# Fitting a nanobody to a HigA antidote protein

The site on this target mixes two kinds of chemistry. Nonpolar side chains from helices and loops favor burial, while the glutamates and arginine beside them need water or polar partners. A binder has to cover the former without stranding the latter.

The target is a HigA-family addiction module antidote protein from Bacteroidota, possibly a single domain of it: MSTYKVIGNDGRELRPAFPTHPGEVLEMELEARELKKSSFAMDLRMYPSHFSDILKGRRGISAAIALKLEKALGIDAAFWLRMQMDYDLAIERQKLVEA

The starting binder is a nanobody: QVQLQESGGGLVAAGGSLRLSCAASGNTFSIKTMGWYRQAPGKERELVASITIAGNTNYADSVKGRFTISRDNAKNTVYLAMASLKPEDTAVYYCAAASRYIPAGRPLPVSEVDYWGQGTQVTVSS

Computed backbone of the complex, before any changes:
């Protein structure tokens, strides 16, 4: 398969749409708030390795984790779950196209 | 591509209120941040308020306590409720949208705006 660049009307490179895993957003929030990943994981009573897997997109955000994030960050649990759902559906749709 | 359509501008007396709306249409699933900029004659366009799909808001100091930004995710519409309006608020108000996520405590920088509306005039008379 070949990779190519697509340039939009404003001259910016357009990239193929790919849904963002909620872990990427979470990592951005921690960085912006100057929160250490390992300390934050411990504050949530979560092993750092589990938390790292979420940030890297290897583990999803469950309802329980979403509620912990809501309490800790003030971002609705529903936001996290919707983003996880959008990601999961996009991955599964991609599998159907490739099958 | 995303199209932004502002509405709700007009002429209002000082101390009055106005509510702007901005509806996004097209391929809107990628939009992570929306906001309002304004530009008065002879001045640079400045951020007034922004809101993310996470609900995080950011306000210019000059409008804090008077303006409220909100979002209806189902309609892909953002609103700016403006109260206690002053003549200094007179400007063209532009809806802005960005596909990149802007975390809490950060304004939507003009360099990150991917889509602009055509603007709606707000005029506050003395």
């Amino acid at each position: 398969m070949s990779t190519y660049k697509v340039i939009g009307n404003d001259g910016r490179e357009l990239r193929p749409a790919f849904p963002t895993h909620p872990g990427e957003v979470l990592e951005m929030e921690l960085e912006a708030r100057e929160l250490k990943k390992s300390s934050f994981a411990m504050d949530l009573r979560m092993y750092p390795s589990h938390f790292s897997d979420i940030l890297k997109g290897r583990r999803g955000i469950s309802a329980a984790i979403a509620l912990k994030l809501e309490k800790a960050l003030g971002i609705d649990a529903a936001f996290w779950l919707r983003m996880q759902m959008d990601y999961d559906l996009a991955i599964e749709r991609q599998k159907l196209v490739e099958a | 591509q995303v199209q932004l359509q502002e509405s709700g501008g007009g002429l209002v007396a000082a101390g009055g209120s106005l509510r702007l709306s901005c509806a996004a249409s097209g391929n809107t699933f990628s939009i992570k941040t929306m906001g309002w900029y304004r530009q008065a004659p002879g001045k640079e366009r400045e951020l007034v308020a922004s809101i993310t799909i996470a609900g995080n808001t950011n306000y210019a100091d000059s409008v804090k306590g008077r303006f409220t930004i909100s979002r209806d995710n189902a309609k892909n519409t953002v609103y700016l409720a403006m109260a206690s309006l002053k003549p200094e608020d007179t400007a063209v108000y532009y809806c802005a949208a960005a596909s990149r996520y802007i975390p809490a405590g950060r304004p939507l920088p003009v360099s990150e705006v991917d889509y602009w509306g055509q603007g709606t005039q707000v005029t506050v008379s003395s």

All structures and outcomes here come from computation, with no assay behind them. Numbering runs sequentially along each chain rather than following an antibody scheme. Replacements are always in the binder, and each design is compared with the baseline, the best design up to that point.

At the start, the binder's CDR1 loop meets target Ala17 and Met83, and CDR2 covers target Ile75 and Phe79. CDR3 lies along the helical stretch from target Val25 to Ala32. All three of binder Asn56, Tyr101 and Ala104 hydrogen-bond to target Glu29, the last through backbone.

## Around target Glu29

The first design combines Asn56Arg, Pro103Gly and Glu112Asp, which, per the model, probably boost affinity greatly. Arg56 gives up the asparagine's hydrogen bond to target Glu29. It instead rests against Glu29 and Ile75 and bonds to the backbone of target Gly74, despite the like charge of target Arg33 nearby. Pro103 lay against target Met28, Glu29 and Ala32, whereas glycine only grazes the last two. Position 112 makes no steady contact either way.

The pose also shifts. Binder Lys32 moves from target Met83 to Met28, binder Phe29 gains target Phe18, and binder Ala104 gains target Ala32. No single replacement can take the credit here, and all three enter the baseline.

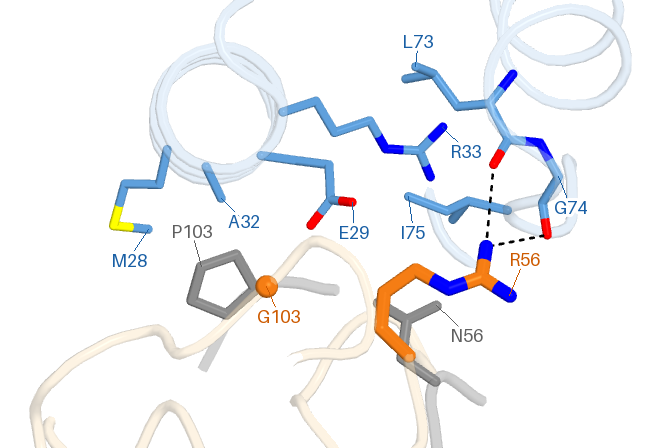
Asn56Arg and Pro103Gly near target Met28, Glu29, Ala32, Arg33, Gly74 and Ile75, with old side chains gray, new ones orange and target residues blue. The close-ups each come from a single predicted structure, whose polar contacts are dashed; the description keeps to bonds found in a majority of the models.

## CDR1 and the target's Ala17 loop

The next design models Phe29Arg, which appears to impair binding. The phenylalanine lay across target Ala17, Phe18 and Pro19, while the arginine merely brushes Pro19. Elsewhere, binder Arg56 swaps its Gly74 hydrogen bond for a salt bridge to target Glu29. A long, charged side chain may be a poor match for this nonpolar stretch. The baseline keeps Phe29.

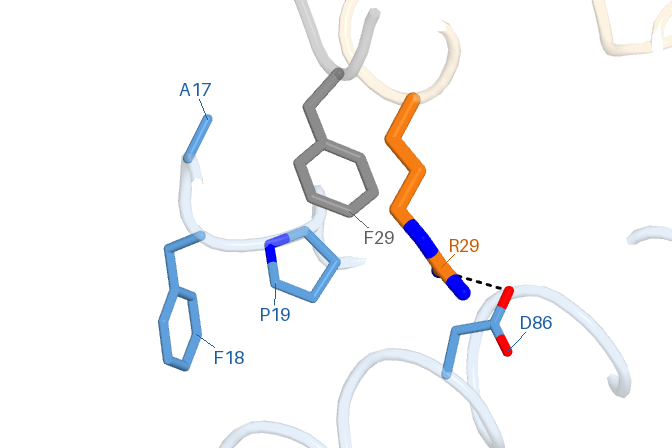
Phe29Arg beside target Ala17, Phe18, Pro19 and Asp86.

## The helical face from Val25 to Ala32

For Asn27Leu, Ile53Leu and Arg106Lys together, the predicted effect on binding is strongly unfavorable. The model cannot place this design with confidence, so only the old contacts can be read. Asn27 hardly reached target Ala17, and Ile53 sat against target Val25 and Met83. Arg106 bonded to the backbone of target Ala32 and formed a salt bridge with target Glu34. Leucine branches differently from isoleucine, and lysine offers fewer hydrogen bonds than arginine, so either could matter. None of the three is kept.

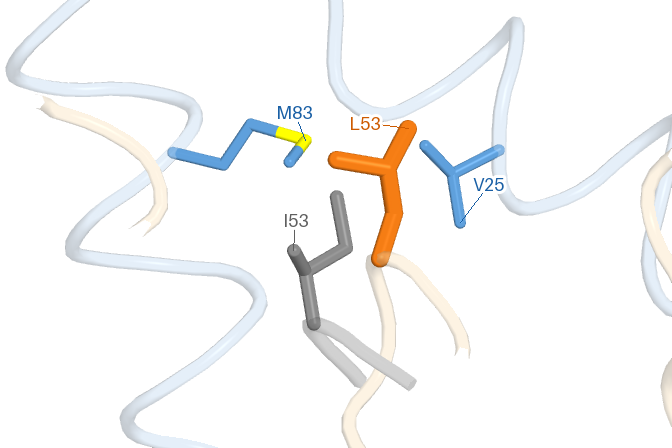
Ile53Leu beside target Val25 and Met83.

The Tyr101Thr design performs far worse than the baseline in the prediction, and no reliable pose emerges. In CDR3, Tyr101 covers target Val25, Met28 and Glu29 while hydrogen-bonding to Glu29. Threonine also carries a hydroxyl, but it is probably too short to do both jobs. This lone replacement shows how much the modeled interface depends on the tyrosine, which stays.

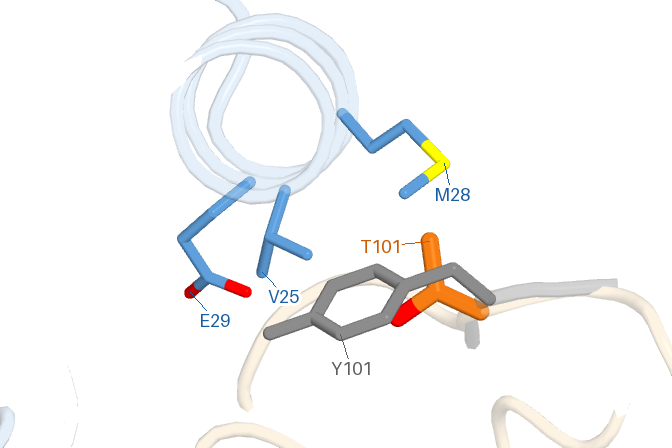
Tyr101Thr laid onto the baseline pose, with target Val25, Met28 and Glu29.

If Asn27Thr, Ile53Phe and Tyr101Leu go ahead, the baseline is expected to remain much the better binder. The new placement is uncertain. Leucine cannot supply the tyrosine's hydrogen bond to target Glu29, and phenylalanine may crowd the space that Ile53 fills by target Val25 and Met83. Asn27 had little contact to lose. The causes cannot be separated, and the design is dropped.

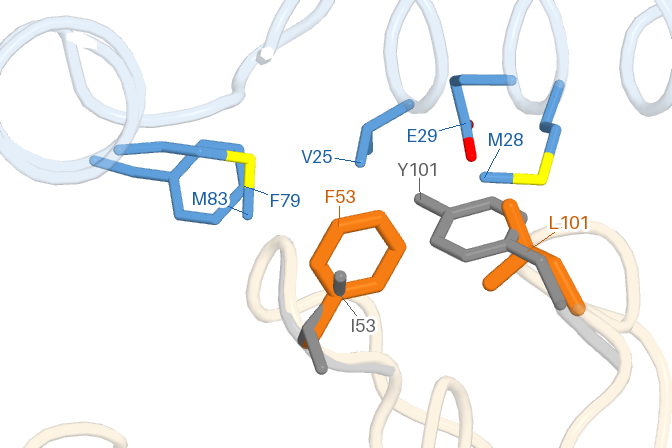
Ile53Phe and Tyr101Leu laid onto the baseline pose, with target Val25, Met28, Glu29, Phe79 and Met83.

Following Tyr101Trp, Ala104Lys and Arg106Met, the nanobody is predicted to bind far more weakly, with no dependable pose. Tryptophan is aromatic but lacks the tyrosine's hydroxyl. Ala104 sits close against target Ala32 and Arg33, where lysine would add bulk and a like charge. Methionine cannot reproduce the salt bridge from Arg106 to target Glu34. Any of these could contribute, and the baseline stands.

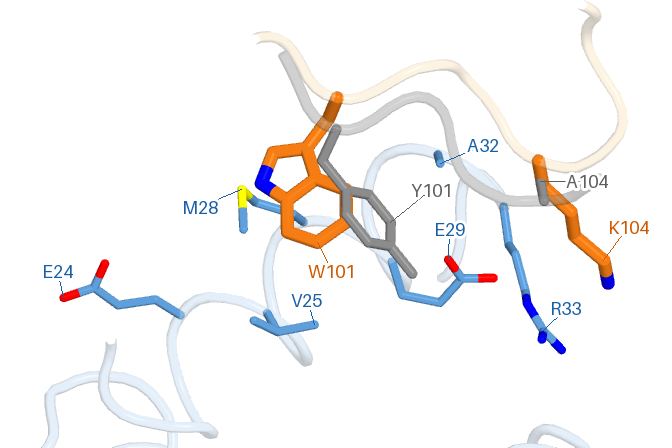
Tyr101Trp and Ala104Lys laid onto the baseline pose, with target Val25, Met28, Glu29, Ala32 and Arg33.

Per the model, Phe29Leu, Arg56Met and Tyr101Leu probably lower affinity sharply. No trustworthy complex results. The design removes the ring over target Ala17 to Pro19, the arginine that bonds to target Gly74, and the tyrosine that bonds to target Glu29. Since replacing Tyr101 alone was already costly, this says little about the other two positions. Nothing carries forward.

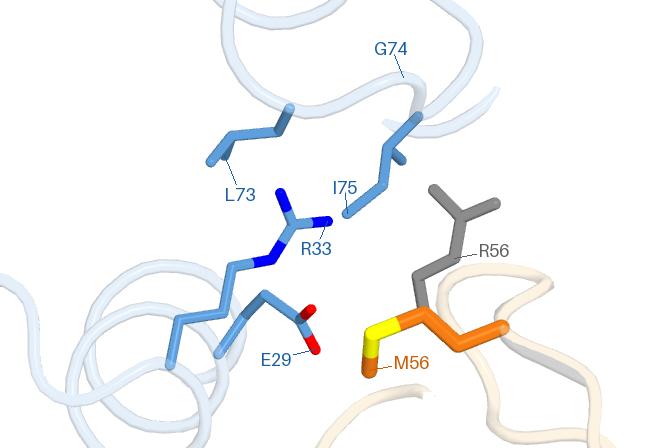
Arg56Met laid onto the baseline pose, with target Glu29, Arg33, Leu73, Gly74 and Ile75.

Modeled on its own, the reversal Gly103Pro appears to impair binding severely. Proline presses against target Met28 and Ala32, where glycine only skimmed Glu29 and Ala32. However, binder Lys32 loses target Met28, and binder Arg56 loses both its Glu29 contact and its Gly74 hydrogen bond. Glycine's small size or backbone freedom may let the other loops settle, so more contact at one position can cost the interface as a whole. Gly103 stays.

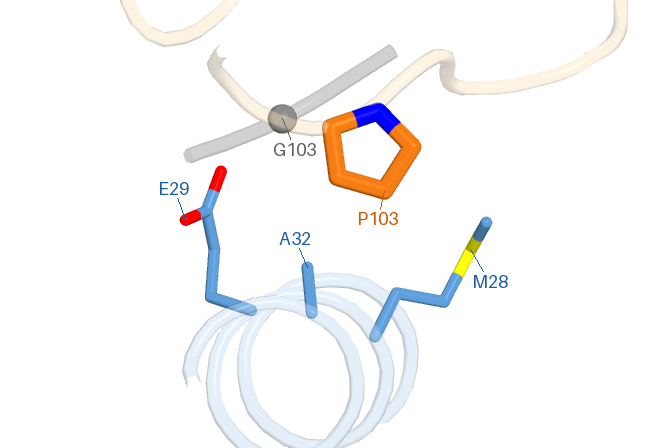
Gly103Pro beside target Met28, Glu29 and Ala32.

For Phe29Met, Tyr101Trp and Gly103Phe, the computed effect is highly unfavorable, and the binder's position is unresolved. Methionine replaces the ring on the target's Ala17 loop, while two bulky aromatics enter CDR3 where it faces target Val25 to Ala32. Crowding is plausible, as is loss of the tyrosine's hydrogen bond. The design is set aside.

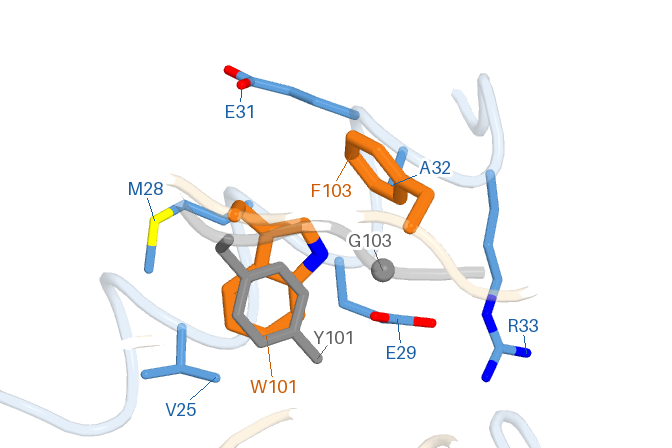
Tyr101Trp and Gly103Phe laid onto the baseline pose, with target Val25, Met28, Glu29, Ala32 and Arg33.

## CDR1 at target Thr20 and Met28

The design with Phe29Thr, Lys32Phe and Ser111Glu performs better than the baseline in the prediction. Thr29 gives up target Ala17, Phe18 and Pro19 and only grazes target Thr20. Phe32 meets the same target residues as the lysine did, Thr20 and Met28. Position 111 has no steady contact before or after.

An aromatic ring may suit the methionine surface better than a charged chain does, but the contacts alone do not explain the gain, and no replacement is isolated. The ring at position 29 is evidently dispensable in this combination. All three join the baseline.

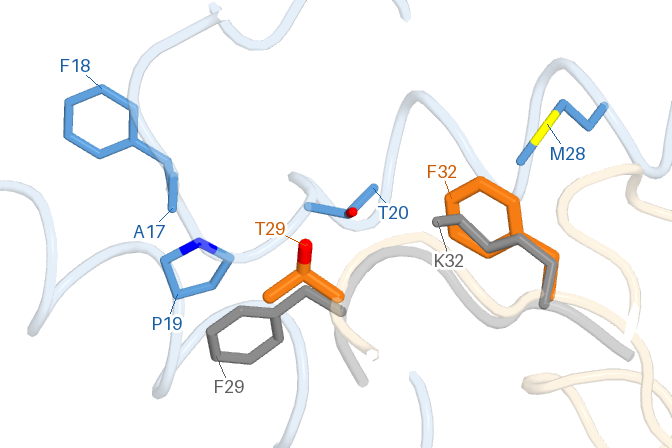
Phe29Thr and Lys32Phe beside target Ala17, Phe18, Pro19, Thr20 and Met28.

## The patch around Val25, Ile75 and Phe79

Should Phe32Ile, Ile53Gly and Arg56Ser go ahead, the baseline is expected to be the stronger binder by far. The model finds no convincing placement. All three side chains shrink: Phe32 covered target Thr20 and Met28, Ile53 covered Val25 and Phe79, and Arg56 reached Glu29, Gly74 and Ile75. Too little buried surface may remain, and the design is discarded.

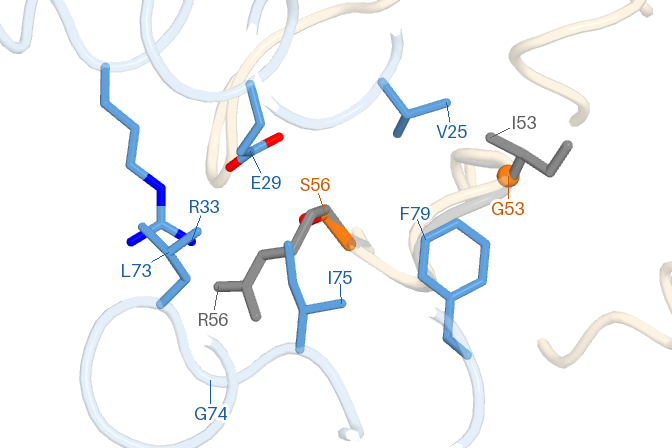
Arg56Ser and Ile53Gly laid onto the baseline pose, with target Val25, Glu29, Arg33, Gly74, Ile75 and Phe79.

Following Ile53Gln alone, predicted binding is much weaker, and the pose becomes unreliable. Ile53 nestles against target Val25 and Phe79, neither of which offers a side-chain partner for a polar amide. The patch seems to favor a nonpolar residue. Shape may matter too, although the earlier leucine and phenylalanine came with other replacements. Ile53 remains.

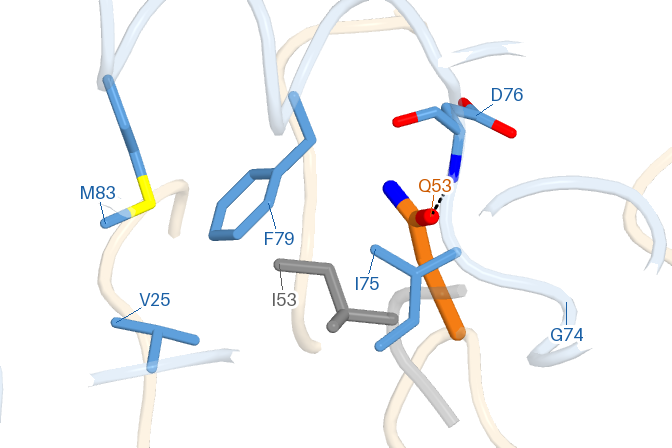
Ile53Gln beside target Val25, Ile75, Asp76, Phe79 and Met83.

Per the model, Ala54Trp probably lowers affinity by a wide margin, leaving no credible pose. The alanine's methyl group fits against target Ile75 and Phe79. Tryptophan is also largely nonpolar, so the likelier problem is a lack of room for its rings. The baseline keeps alanine.

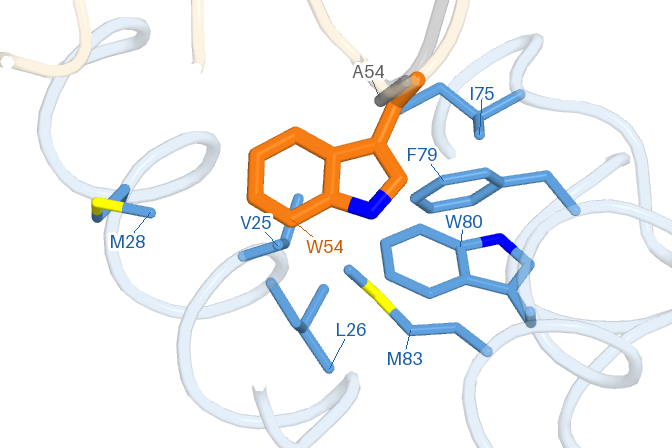
Ala54Trp laid onto the baseline pose, with target Val25, Met28, Ile75, Phe79, Trp80 and Met83.

## Between target Glu29 and Ile75

Modeled together, Arg56Lys, Tyr101Ser and Ala104Ser appear to impair binding heavily, and the docked position is uncertain. Lysine keeps the positive charge near target Arg33, and Ser104 brings a hydroxyl to where alanine met target Ala32 and Arg33. Ser101, like the earlier threonine, lacks the ring that covers target Val25 and Met28, which could be enough to explain the result. None is adopted.

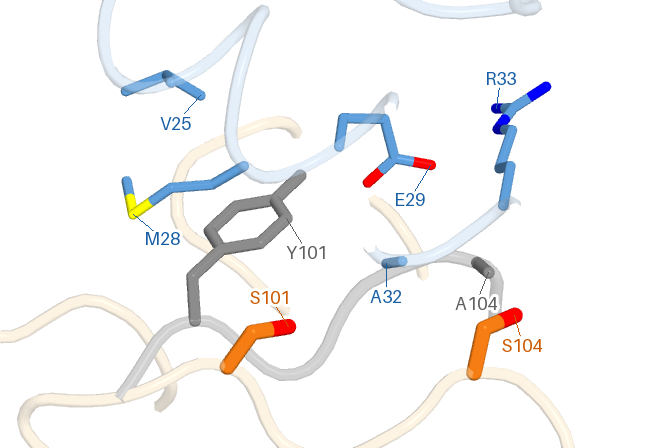
Tyr101Ser and Ala104Ser laid onto the baseline pose, with target Val25, Met28, Glu29, Ala32 and Arg33.

For Ile53Ala, Arg56Ser and Thr57Glu, the predicted effect is again very unfavorable, without a settled pose. Alanine probably leaves a gap at target Val25 and Phe79, and serine may fall short of target Ile75. Thr57 had no steady contact, so the role of its replacement is unclear. The baseline is unchanged.

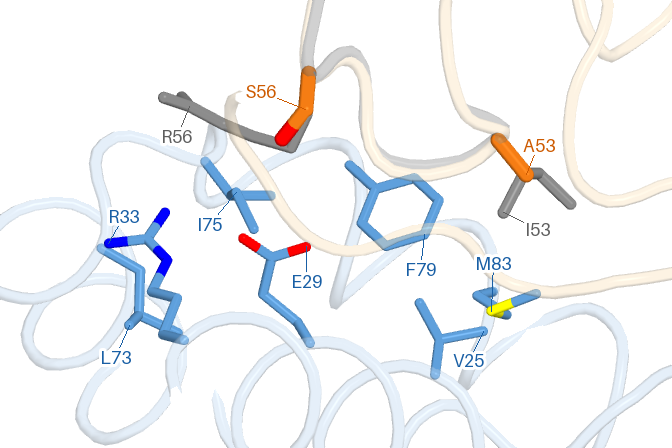
Arg56Ser and Ile53Ala laid onto the baseline pose, with target Val25, Glu29, Arg33, Ile75, Phe79 and Met83.

The Arg56Ile design outperforms the baseline in the prediction. Isoleucine gives up the arginine's contact with target Glu29 and its hydrogen bond to Gly74, retaining only target Ile75. It also removes the positive charge beside target Arg33. Nonpolar contact without that repulsion seems to be worth more than the lost bond. The replacement is kept.

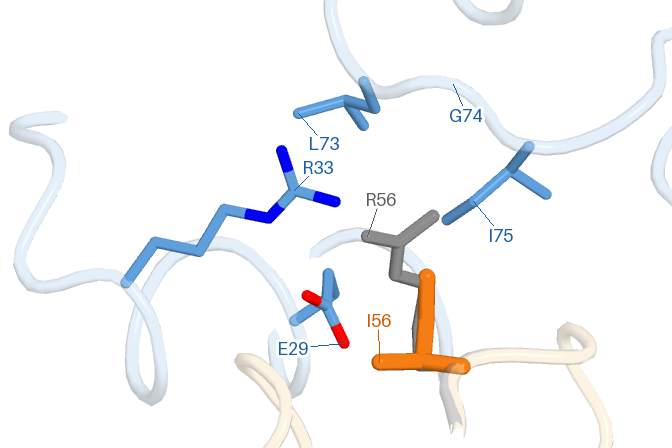
Arg56Ile beside target Glu29, Arg33, Leu73, Gly74 and Ile75.

## What this target wants

The best design overall carries Phe29Thr, Lys32Phe, Asn56Ile, Pro103Gly, Ser111Glu and Glu112Asp. It is predicted to bind far better than the starting nanobody, with a confidently modeled interface.

Its sequence is: QVQLQESGGGLVAAGGSLRLSCAASGNTTSIFTMGWYRQAPGKERELVASITIAGITNYADSVKGRFTISRDNAKNTVYLAMASLKPEDTAVYYCAAASRYIGAGRPLPVEDVDYWGQGTQVTVSS

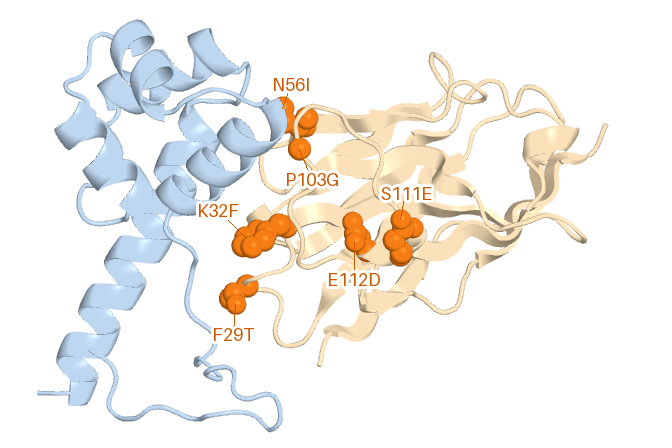
The final complex, with the target pale blue, the binder pale orange and side chains that differ from the start as orange spheres.

In CDR2, the predictions favor nonpolar side chains sized to the surface. Ile53 meets target Val25, Phe79 and Met83, the small Ala54 fits against Ile75 and Phe79, and Ile56 adds to the cover on Ile75.

In CDR3, they favor Tyr101, which lies over target Val25 and Met28 and hydrogen-bonds to Glu29, together with glycine at 103. Binder Ala104 adds a backbone bond to target Glu29, and binder Arg106 engages target Ala32 and Glu34. Those two residues, like Phe32 over target Thr20 and Met28, belong to the favored design but are never tested singly.

The predictions argue against arginine at 29, a polar amide at 53, a bulky ring at 54 and proline at 103. They prefer an uncharged, nonpolar residue to arginine at 56, and no design that gives up Tyr101 holds a reliable pose.